Mutations in a nanobody designed against a pyruvate/ketoisovalerate oxidoreductase catalytic domain

The target was a pyruvate/ketoisovalerate oxidoreductase catalytic domain-containing protein from unclassified Acidobacteriota, possibly just one domain of it.

Target sequence: MRIKVAGFGGQGVLLLGQILAEAGMAAGLEVSWLPSYGPEMRSGTSHCHVRLGTAPVDSPLVSRPNVLLALNEPSLRKFLPAVVPGGWVFYNGPAVPEDCGRDDVRWLVRPFTELADELGEPRAGNVVMLGAWMETSGVLSEETVAAALARLVKSKRWLELDQRALWCGRETAKTGDAQTT

Starting nanobody (VHH), numbered sequentially along the chain: QVQLVESGGGSVQAGGSLRLSCAASGSTFGIVMMGWFRQAPGKEREGVAALIVQIDKTYYADSVKGRFTVSLDNAKNTVYLQMNSLKPEDTALYYCAAQRRRSSSDDPFAGYRYWGQGTQVTVSA

Predicted structure:
């Protein structure tokens, strides 16, 4: 699995990549994590590359993601063209932007930042998105991801918030595929 | 609704091989795990092999490691169980199973909600 995580500085792009890498290693997967530092200032975006798989990683770069985690519209616009057909796009927003659609990818579009704000901290929107990806993909169990959070998040207050954010992300992912009877 | 149909069961002598197939149909979008289970007469159903669909990560019961191989054909929505070096104790009704939501535990054999009707495997001494 080839994951691109993208957003603004302060949206927790690097932490989201670290959690994925830590959880992947704990699950016994082959993992790479490559943060992108530097001036992506024209779009105001930062990103990281995460690889999770069963074979040794020969390159840490993710040029053709099969999963895009886009925390804002500039990040979505920048990286959406590189997503492979049949890939997943998780987008933090109210809807797919009108001029941005692809019918050959799978969309999960949720107001992750607003959902995190309802928990008391809009900056936890990255972990809400993580929970939605975790529920949708099934690649990492909740037990494994929660343990990675506990290892990486040192603030007790932030850990408790991120645990609620993770659960919130799982629940919001179910809403779009629920067969209510 | 997901429908699972097993095939490829039968009778073989000890040391023989069989290949089971499980075709998934209906609302197969969002299946995250597929697995094989078995139940011998008078015994509890046990996990045999499982895989995570999106990364092809496989899991095996200790009793079948090195003899059984689980694989997936995504294009056909079909999971296979290649069973080699079969033993009389492998005699059971074999079930295909699937999850749309992974169990919260790390147990690869927990939380399966969709089940096939089973295919019989009989191994003679």
């Amino acid at each position: 699995m080839r994951i691109k995580v993208a957003g603004f500085g302060g949206q927790g792009v690097l932490l989201l990549g670290q959690i994925l890498a830590e959880a992947g290693m704990a699950a016994g997967l082959e993992v790479s994590w490559l943060p992108s530092y530097g001036p992506e200032m024209r779009s105001g975006t930062s990103h990281c590359h995460v690889r999770l798989g069963t074979a040794p990683v020969d390159s840490p770069l993710v040029s053709r993601p099969n999963v895009l985690l886009a925390l804002n519209e500039p990040s979505l616009r920048k990286f959406l063209p590189a997503v492979v057909p049949g890939g997943w796009v998780f987008y933090n927003g109210p809807a797919v932007p009108e001029d941005c659609g692809r019918d050959d990818v799978r969309w999960l579009v949720r107001p992750f930042t607003e959902l995190a704000d309802e928990l008391g901290e809009p900056r936890a929107g990255n972990v809400v998105m993580l929970g939605a990806w975790m529920e949708t993909s099934g690649v990492l169990s909740e037990e494994t991801v929660a343990a990675a959070l506990a290892r990486l998040v040192k603030s007790k207050r932030w850990l408790e918030l991120d645990q609620r954010a993770l659960w919130c992300g799982r629940e919001t992912a179910k809403t779009g595929d629920a067969q209510t009877t | 609704q997901v429908q699972l149909v097993e095939s490829g069961g039968g009778s073989v002598q000890a040391g023989g091989s069989l290949r089971l197939s499980c075709a998934a149909s209906g609302s197969t979008f969002g299946i995250v795990m597929m697995g094989w289970f078995r139940q011998a007469p008078g015994k509890e159903r046990e996990g045999v092999a499982a895989l995570i669909v999106q990364i092809d990560k496989t899991y095996y019961a200790d009793s079948v490691k090195g003899r059984f191989t689980v694989s997936l054909d995504n294009a056909k929505n079909t999971v296979y169980l290649q069973m080699n070096s079969l033993k009389p104790e492998d005699t059971a009704l074999y079930y295909c199973a699937a999850q749309r939501r992974r169990s919260s535990s790390d147990d690869p054999f927990a939380g399966y909600r969709y089940w096939g009707q089973g295919t019989q495997v009989t191994v003679s001494a």

All structures, and all gains, losses and ties described here, were computational estimates rather than measurements.

The first candidate, p.Asp106Thr in CDR3, came out far behind the starting design in the prediction. The binder's Asp106 had hydrogen-bonded to target Ser141 and Thr144 and, through backbone, to Glu143, despite sharing that glutamate's negative charge. Threonine removed the charge, but the complex could no longer be modelled reliably. Its branched side chain may have fitted poorly at the start of this target helix.

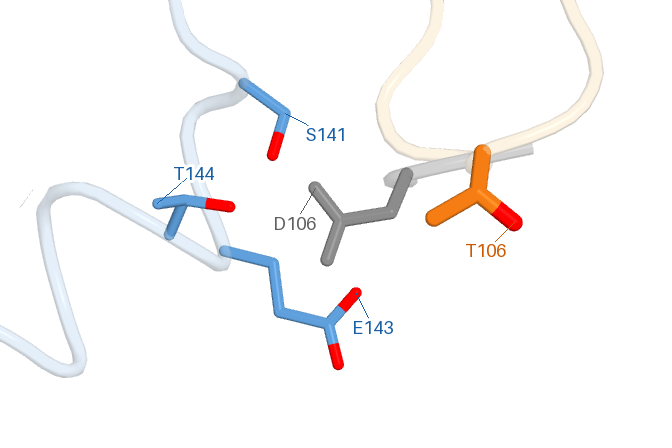
The p.Asp106Thr mutation is shown with target Ser141, Glu143 and Thr144, with the old side chain in gray, the new one in orange and target residues in blue. The close-ups each come from a single predicted structure, whose polar contacts are dashed; only those that persist from model to model count as bonds in the text.

Combining p.Ile55Val and p.Lys57Arg in CDR2 gave a binder expected to be weaker than the starting design. Ile55 had rested against target Met1, Leu29 and Val139, and Lys57 against Leu29 and Thr54. No dependable binding position emerged. A shorter valine could have left the hydrophobic patch underfilled, or arginine's broader tip could have crowded its neighbors, but the two effects were not separated.

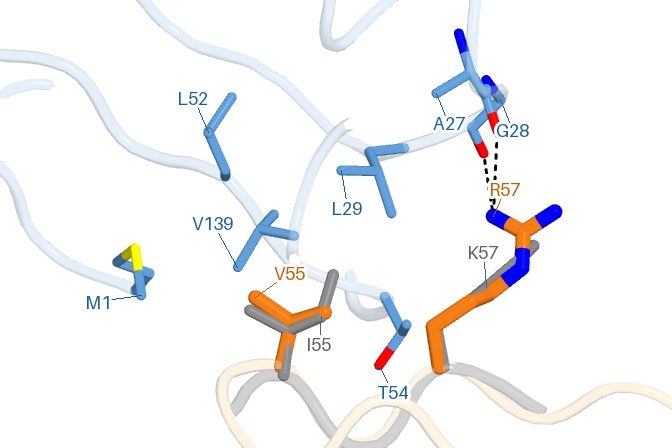
The p.Ile55Val and p.Lys57Arg mutations are shown with target residues including Met1, Leu29, Thr54 and Val139.

With p.Ser105Ile in CDR3, the prediction put the candidate far behind. The binder's serine had only grazed target Ser141 and Glu143, yet replacing it left the placement of the nanobody uncertain. A bulky hydrophobic group may have been hard to accommodate beside these polar residues.

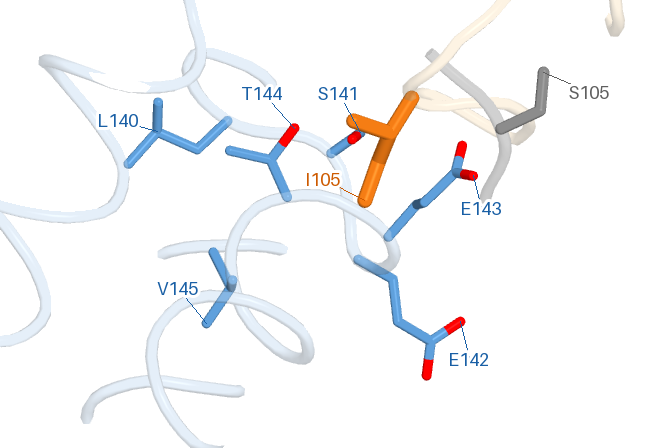
The p.Ser105Ile variant is laid onto the earlier design's pose, beside target Leu140 through Val145.

The CDR2 candidate p.Ile52Trp was expected to be a much weaker binder. Ile52 had made a hydrophobic contact with Val139 in a target loop. Tryptophan is also hydrophobic but far larger, and it yielded no trustworthy model of the complex, perhaps because its rigid rings lacked room.

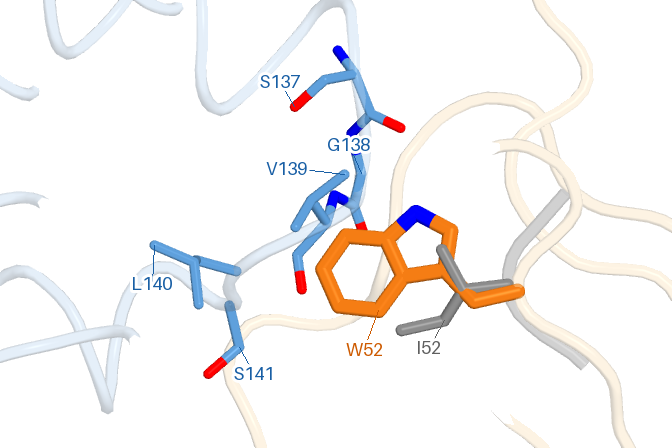
The p.Ile52Trp variant is laid onto the earlier design's pose, beside target Ser137 through Ser141.

Next, p.Ser105Gln finished far behind the starting design in the prediction. The serine's light contact with target Ser141 and Glu143 again gave way to an unresolved binding position. Since polar glutamine fared like nonpolar isoleucine, size seemed a likelier problem than polarity, whether at the interface or within CDR3 itself.

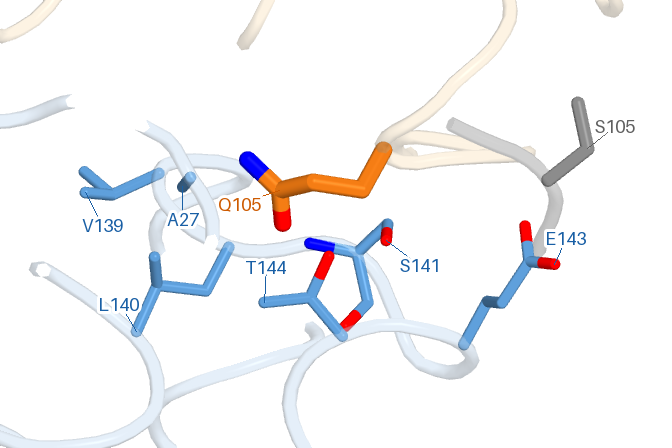
The p.Ser105Gln variant is laid onto the earlier design's pose, near target residues including Ser141, Glu143 and Thr144.

The CDR3 pair p.Ser104Arg and p.Asp106Ser came out ahead in the prediction and became the running best. Arg104 kept the serine's contact with target Glu142 and its backbone-to-backbone hydrogen bond with Glu143. It added a salt bridge to Glu142, though it also approached the target's positively charged Arg170. Ser106 gave up the hydrogen bonds to Ser141 and Thr144, but kept the backbone bond with Glu143 and added a side-chain bond there in place of the charge repulsion. Unlike threonine, it supplied a hydroxyl without a branch. Either mutation could have suited this acidic patch, and this candidate alone could not assign the credit.

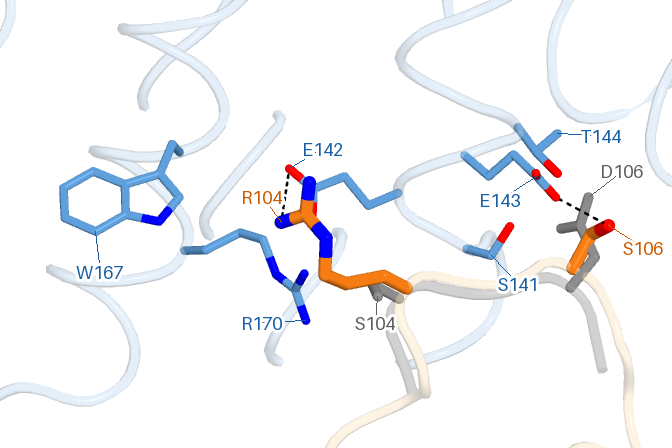
The p.Ser104Arg and p.Asp106Ser mutations are shown with target residues including Glu142, Glu143 and Arg170.

Adding p.Ser103Thr in CDR3 was expected to make a weaker binder than the running best. Serine had brushed target Ser141, and threonine brushed both Ser141 and Glu142. These faint contacts did not explain the loss.

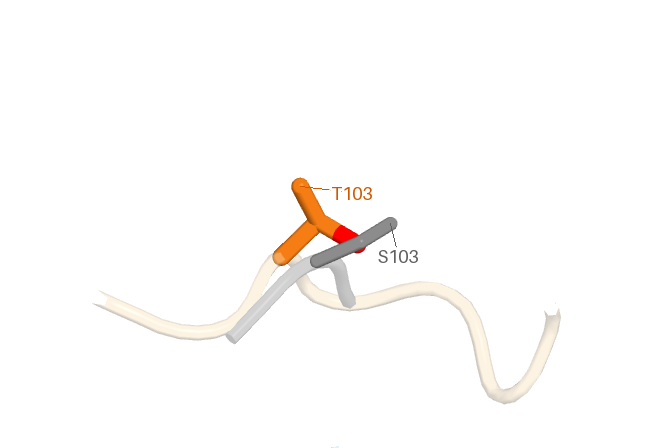
The p.Ser103Thr mutation is shown, with no target residue close enough to be drawn.

A candidate carrying p.Val32Gln in CDR1 and p.Ser106His in CDR3 came out behind in the prediction. Gln32 retained valine's contacts with target Ser137 and Gly138 and added hydrogen bonds to the backbone of Glu135 and Thr136. His106 lost the serine's bonds to Glu143 and lay against Leu140 and Ser141 instead. Elsewhere, the binder's Ile55 gained contact with target Leu52 and Gly53, and its Arg101 bonded to the Glu135 backbone. However, its Lys57 left Leu29, and its Arg102 lost both a hydrogen bond to the Val139 backbone and contact with Ser141. The loosening of CDR3 may have outweighed the gains, although neither mutation was isolated here.

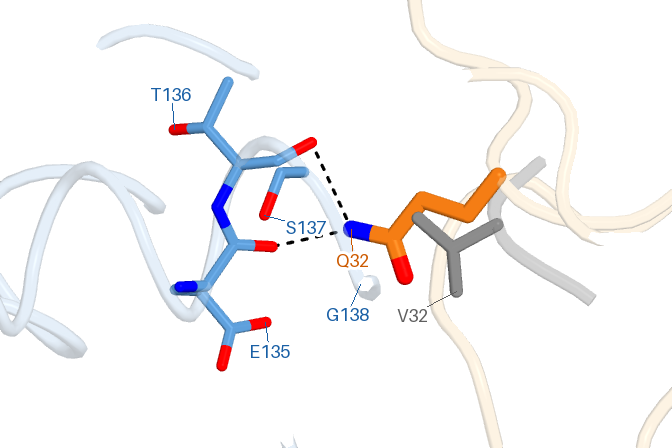
The p.Val32Gln mutation is shown with target Glu135, Thr136, Ser137 and Gly138.

In CDR2, p.Lys57Ala came out about level with the running best in the prediction and was not kept. Lysine had lain along target Leu29 and Thr54, whereas alanine hardly reached them. Those contacts, and the positive charge, apparently contributed little.

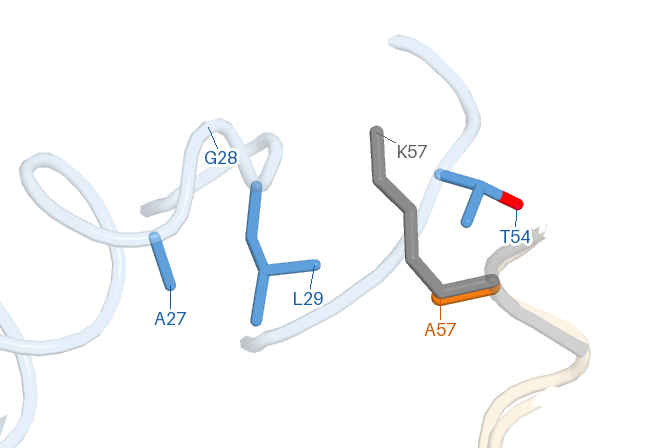
The p.Lys57Ala mutation is shown with target Ala27, Gly28, Leu29 and Thr54.

A much weaker binder was expected from p.Ile52Pro. The isoleucine had sat against target Val139, and with proline the nanobody could not be placed with any certainty. Proline restricts the backbone and has no amide hydrogen, so it may have distorted the base of CDR2 as well as shortening the side chain's reach.

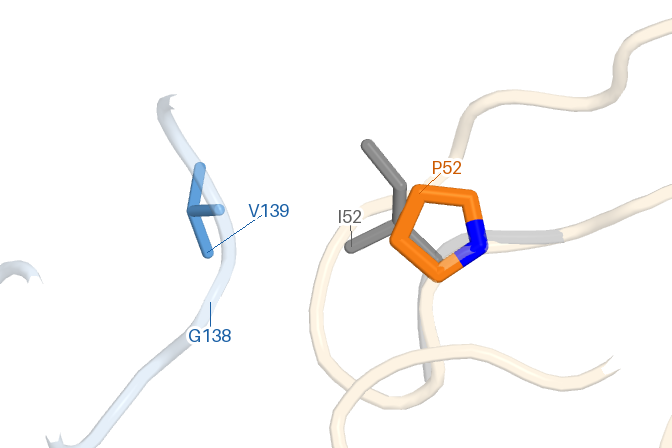
The p.Ile52Pro variant is laid onto the earlier design's pose, beside target Gly138 and Val139.

The prediction placed p.Lys57Phe behind the running best. Phenylalanine preserved the lysine's contacts with target Leu29 and Thr54 and added Gly28, so lost contact did not account for the result. Given that alanine was tolerated, a rigid ring may simply have suited these target loops less well than a small or slender side chain.

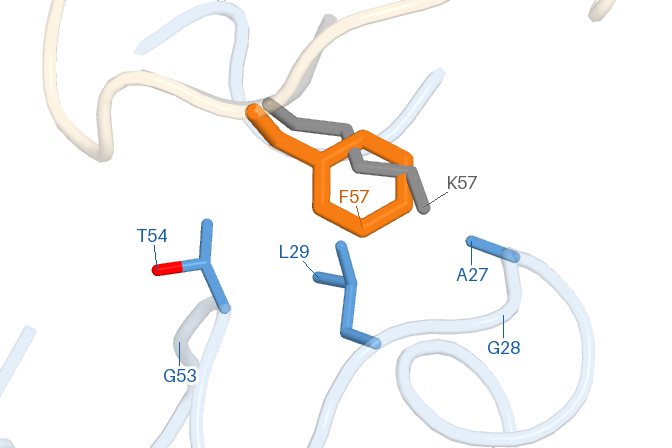
The p.Lys57Phe mutation is shown with target residues including Gly28, Leu29 and Thr54.

The CDR2 candidate p.Asp56Gly was expected to be a stronger binder and took over as the running best. Aspartate and glycine each made only marginal contact with target Thr54, so the contacts offered no explanation. Glycine may have eased the turn of the loop, or removing a negative charge may have helped.

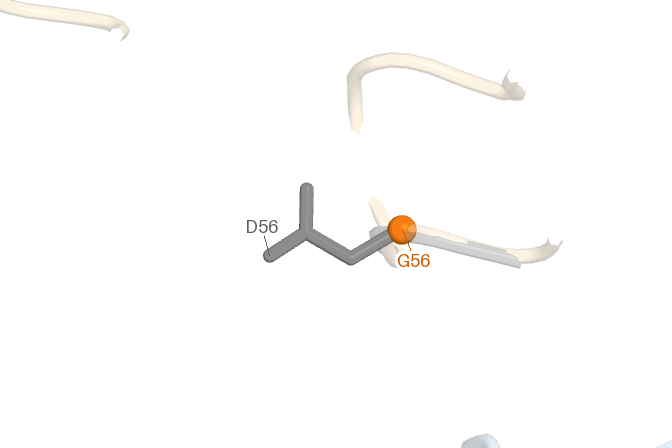
The p.Asp56Gly mutation is shown, with no target residue near enough to be drawn.

Introduced alone, p.Val32Gln came out ahead in the prediction and was carried into the running best. As before, glutamine kept valine's contacts with target Ser137 and Gly138 and hydrogen-bonded to the backbone of Glu135 and Thr136. Carbonyls near the end of a helix often lack partners, and glutamine's amide can donate hydrogen bonds to them where valine cannot. The binder's Arg101 also no longer sat close to the like charge of target Lys174. This result pointed to His106 as the likely liability in the earlier pair, although Gly56 had been added since.

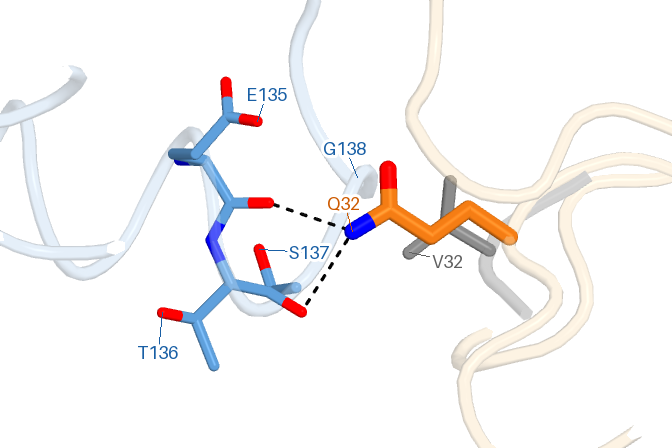
The p.Val32Gln mutation is shown beside target Glu135 through Gly138.

With p.Ile55Arg, the candidate fell far behind the running best in the prediction. Ile55 had by then been nestled against target Leu29, Leu52, Gly53 and Val139, and arginine produced no credible docked structure. Placing a long, charged side chain in this hydrophobic patch probably cost both the close fit and the water that the charge needed.

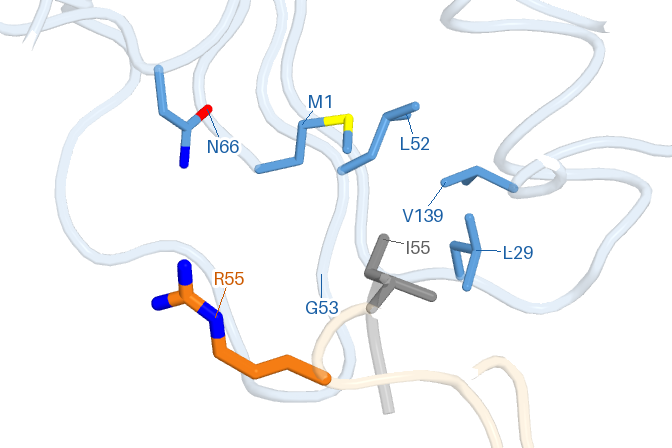
The p.Ile55Arg variant is laid onto the earlier design's pose, among target residues including Leu29, Leu52, Gly53 and Val139.

The reversion p.Arg104Ser was expected to bind about as well as the running best, which therefore kept its arginine. Serine lost the salt bridge to target Glu142 but also the repulsion from Arg170, and it hydrogen-bonded to both residues. The backbone bond to Glu143 remained. This suggested that p.Asp106Ser had supplied most of the earlier pair's gain, though the design had since changed elsewhere.

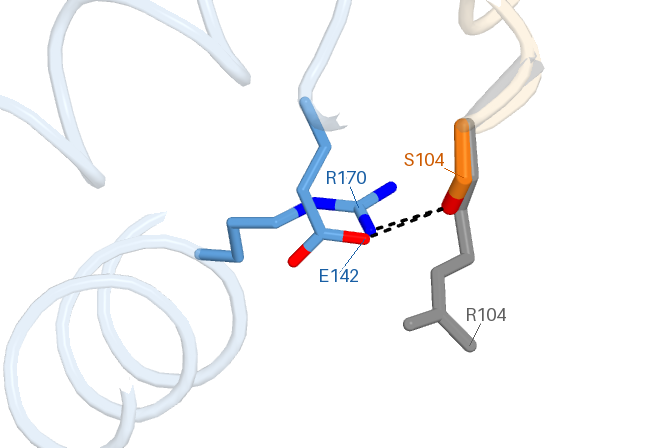
The p.Arg104Ser mutation is shown with target Glu142 and Arg170.

The best design overall carried p.Val32Gln, p.Asp56Gly, p.Ser104Arg and p.Asp106Ser. It came out far ahead of the starting design in the prediction, with a confidently modelled interface.

Final sequence: QVQLVESGGGSVQAGGSLRLSCAASGSTFGIQMMGWFRQAPGKEREGVAALIVQIGKTYYADSVKGRFTVSLDNAKNTVYLQMNSLKPEDTALYYCAAQRRRSRSSDPFAGYRYWGQGTQVTVSA

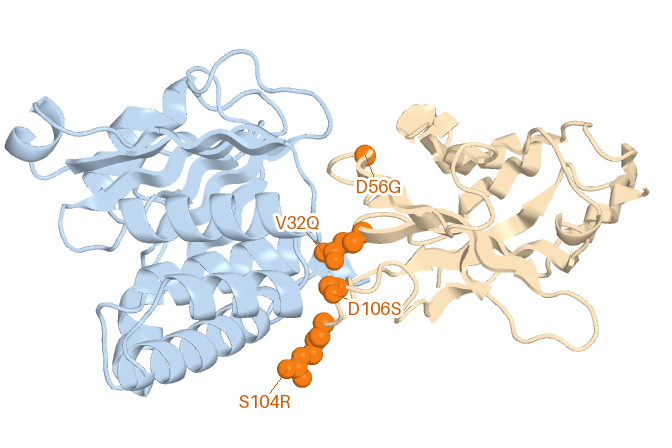
The whole final complex is shown with the target in pale blue, the binder in pale orange and the side chains that differ from the start as orange spheres.

Taken together, the predictions favored a binder that followed the target from Glu135 to Glu143, often bonding to its backbone. Binder position 32 did better with glutamine, which could reach the backbone of Glu135 and Thr136. The binder's Arg101 formed salt bridges with target Glu135 and Asp177, and its Arg102 bonded to the backbone of Gly138 and Val139, though neither arginine was varied. Further along CDR3, the predictions favored small, unbranched serine at 103, 105 and 106, with Ser106 bonding to target Glu143. Position 104 accepted arginine or serine, both keeping the backbone bond to Glu143.

In CDR2, the predictions favored isoleucine at 55, against the target's hydrophobic patch of Leu29, Leu52 and Val139, along with isoleucine at 52, glycine at 56, and lysine or alanine at 57. They argued against a charge at 55, tryptophan or proline at 52, an aromatic ring at 57, and bulkier or branched replacements for the CDR3 serines at 103, 105 and 106.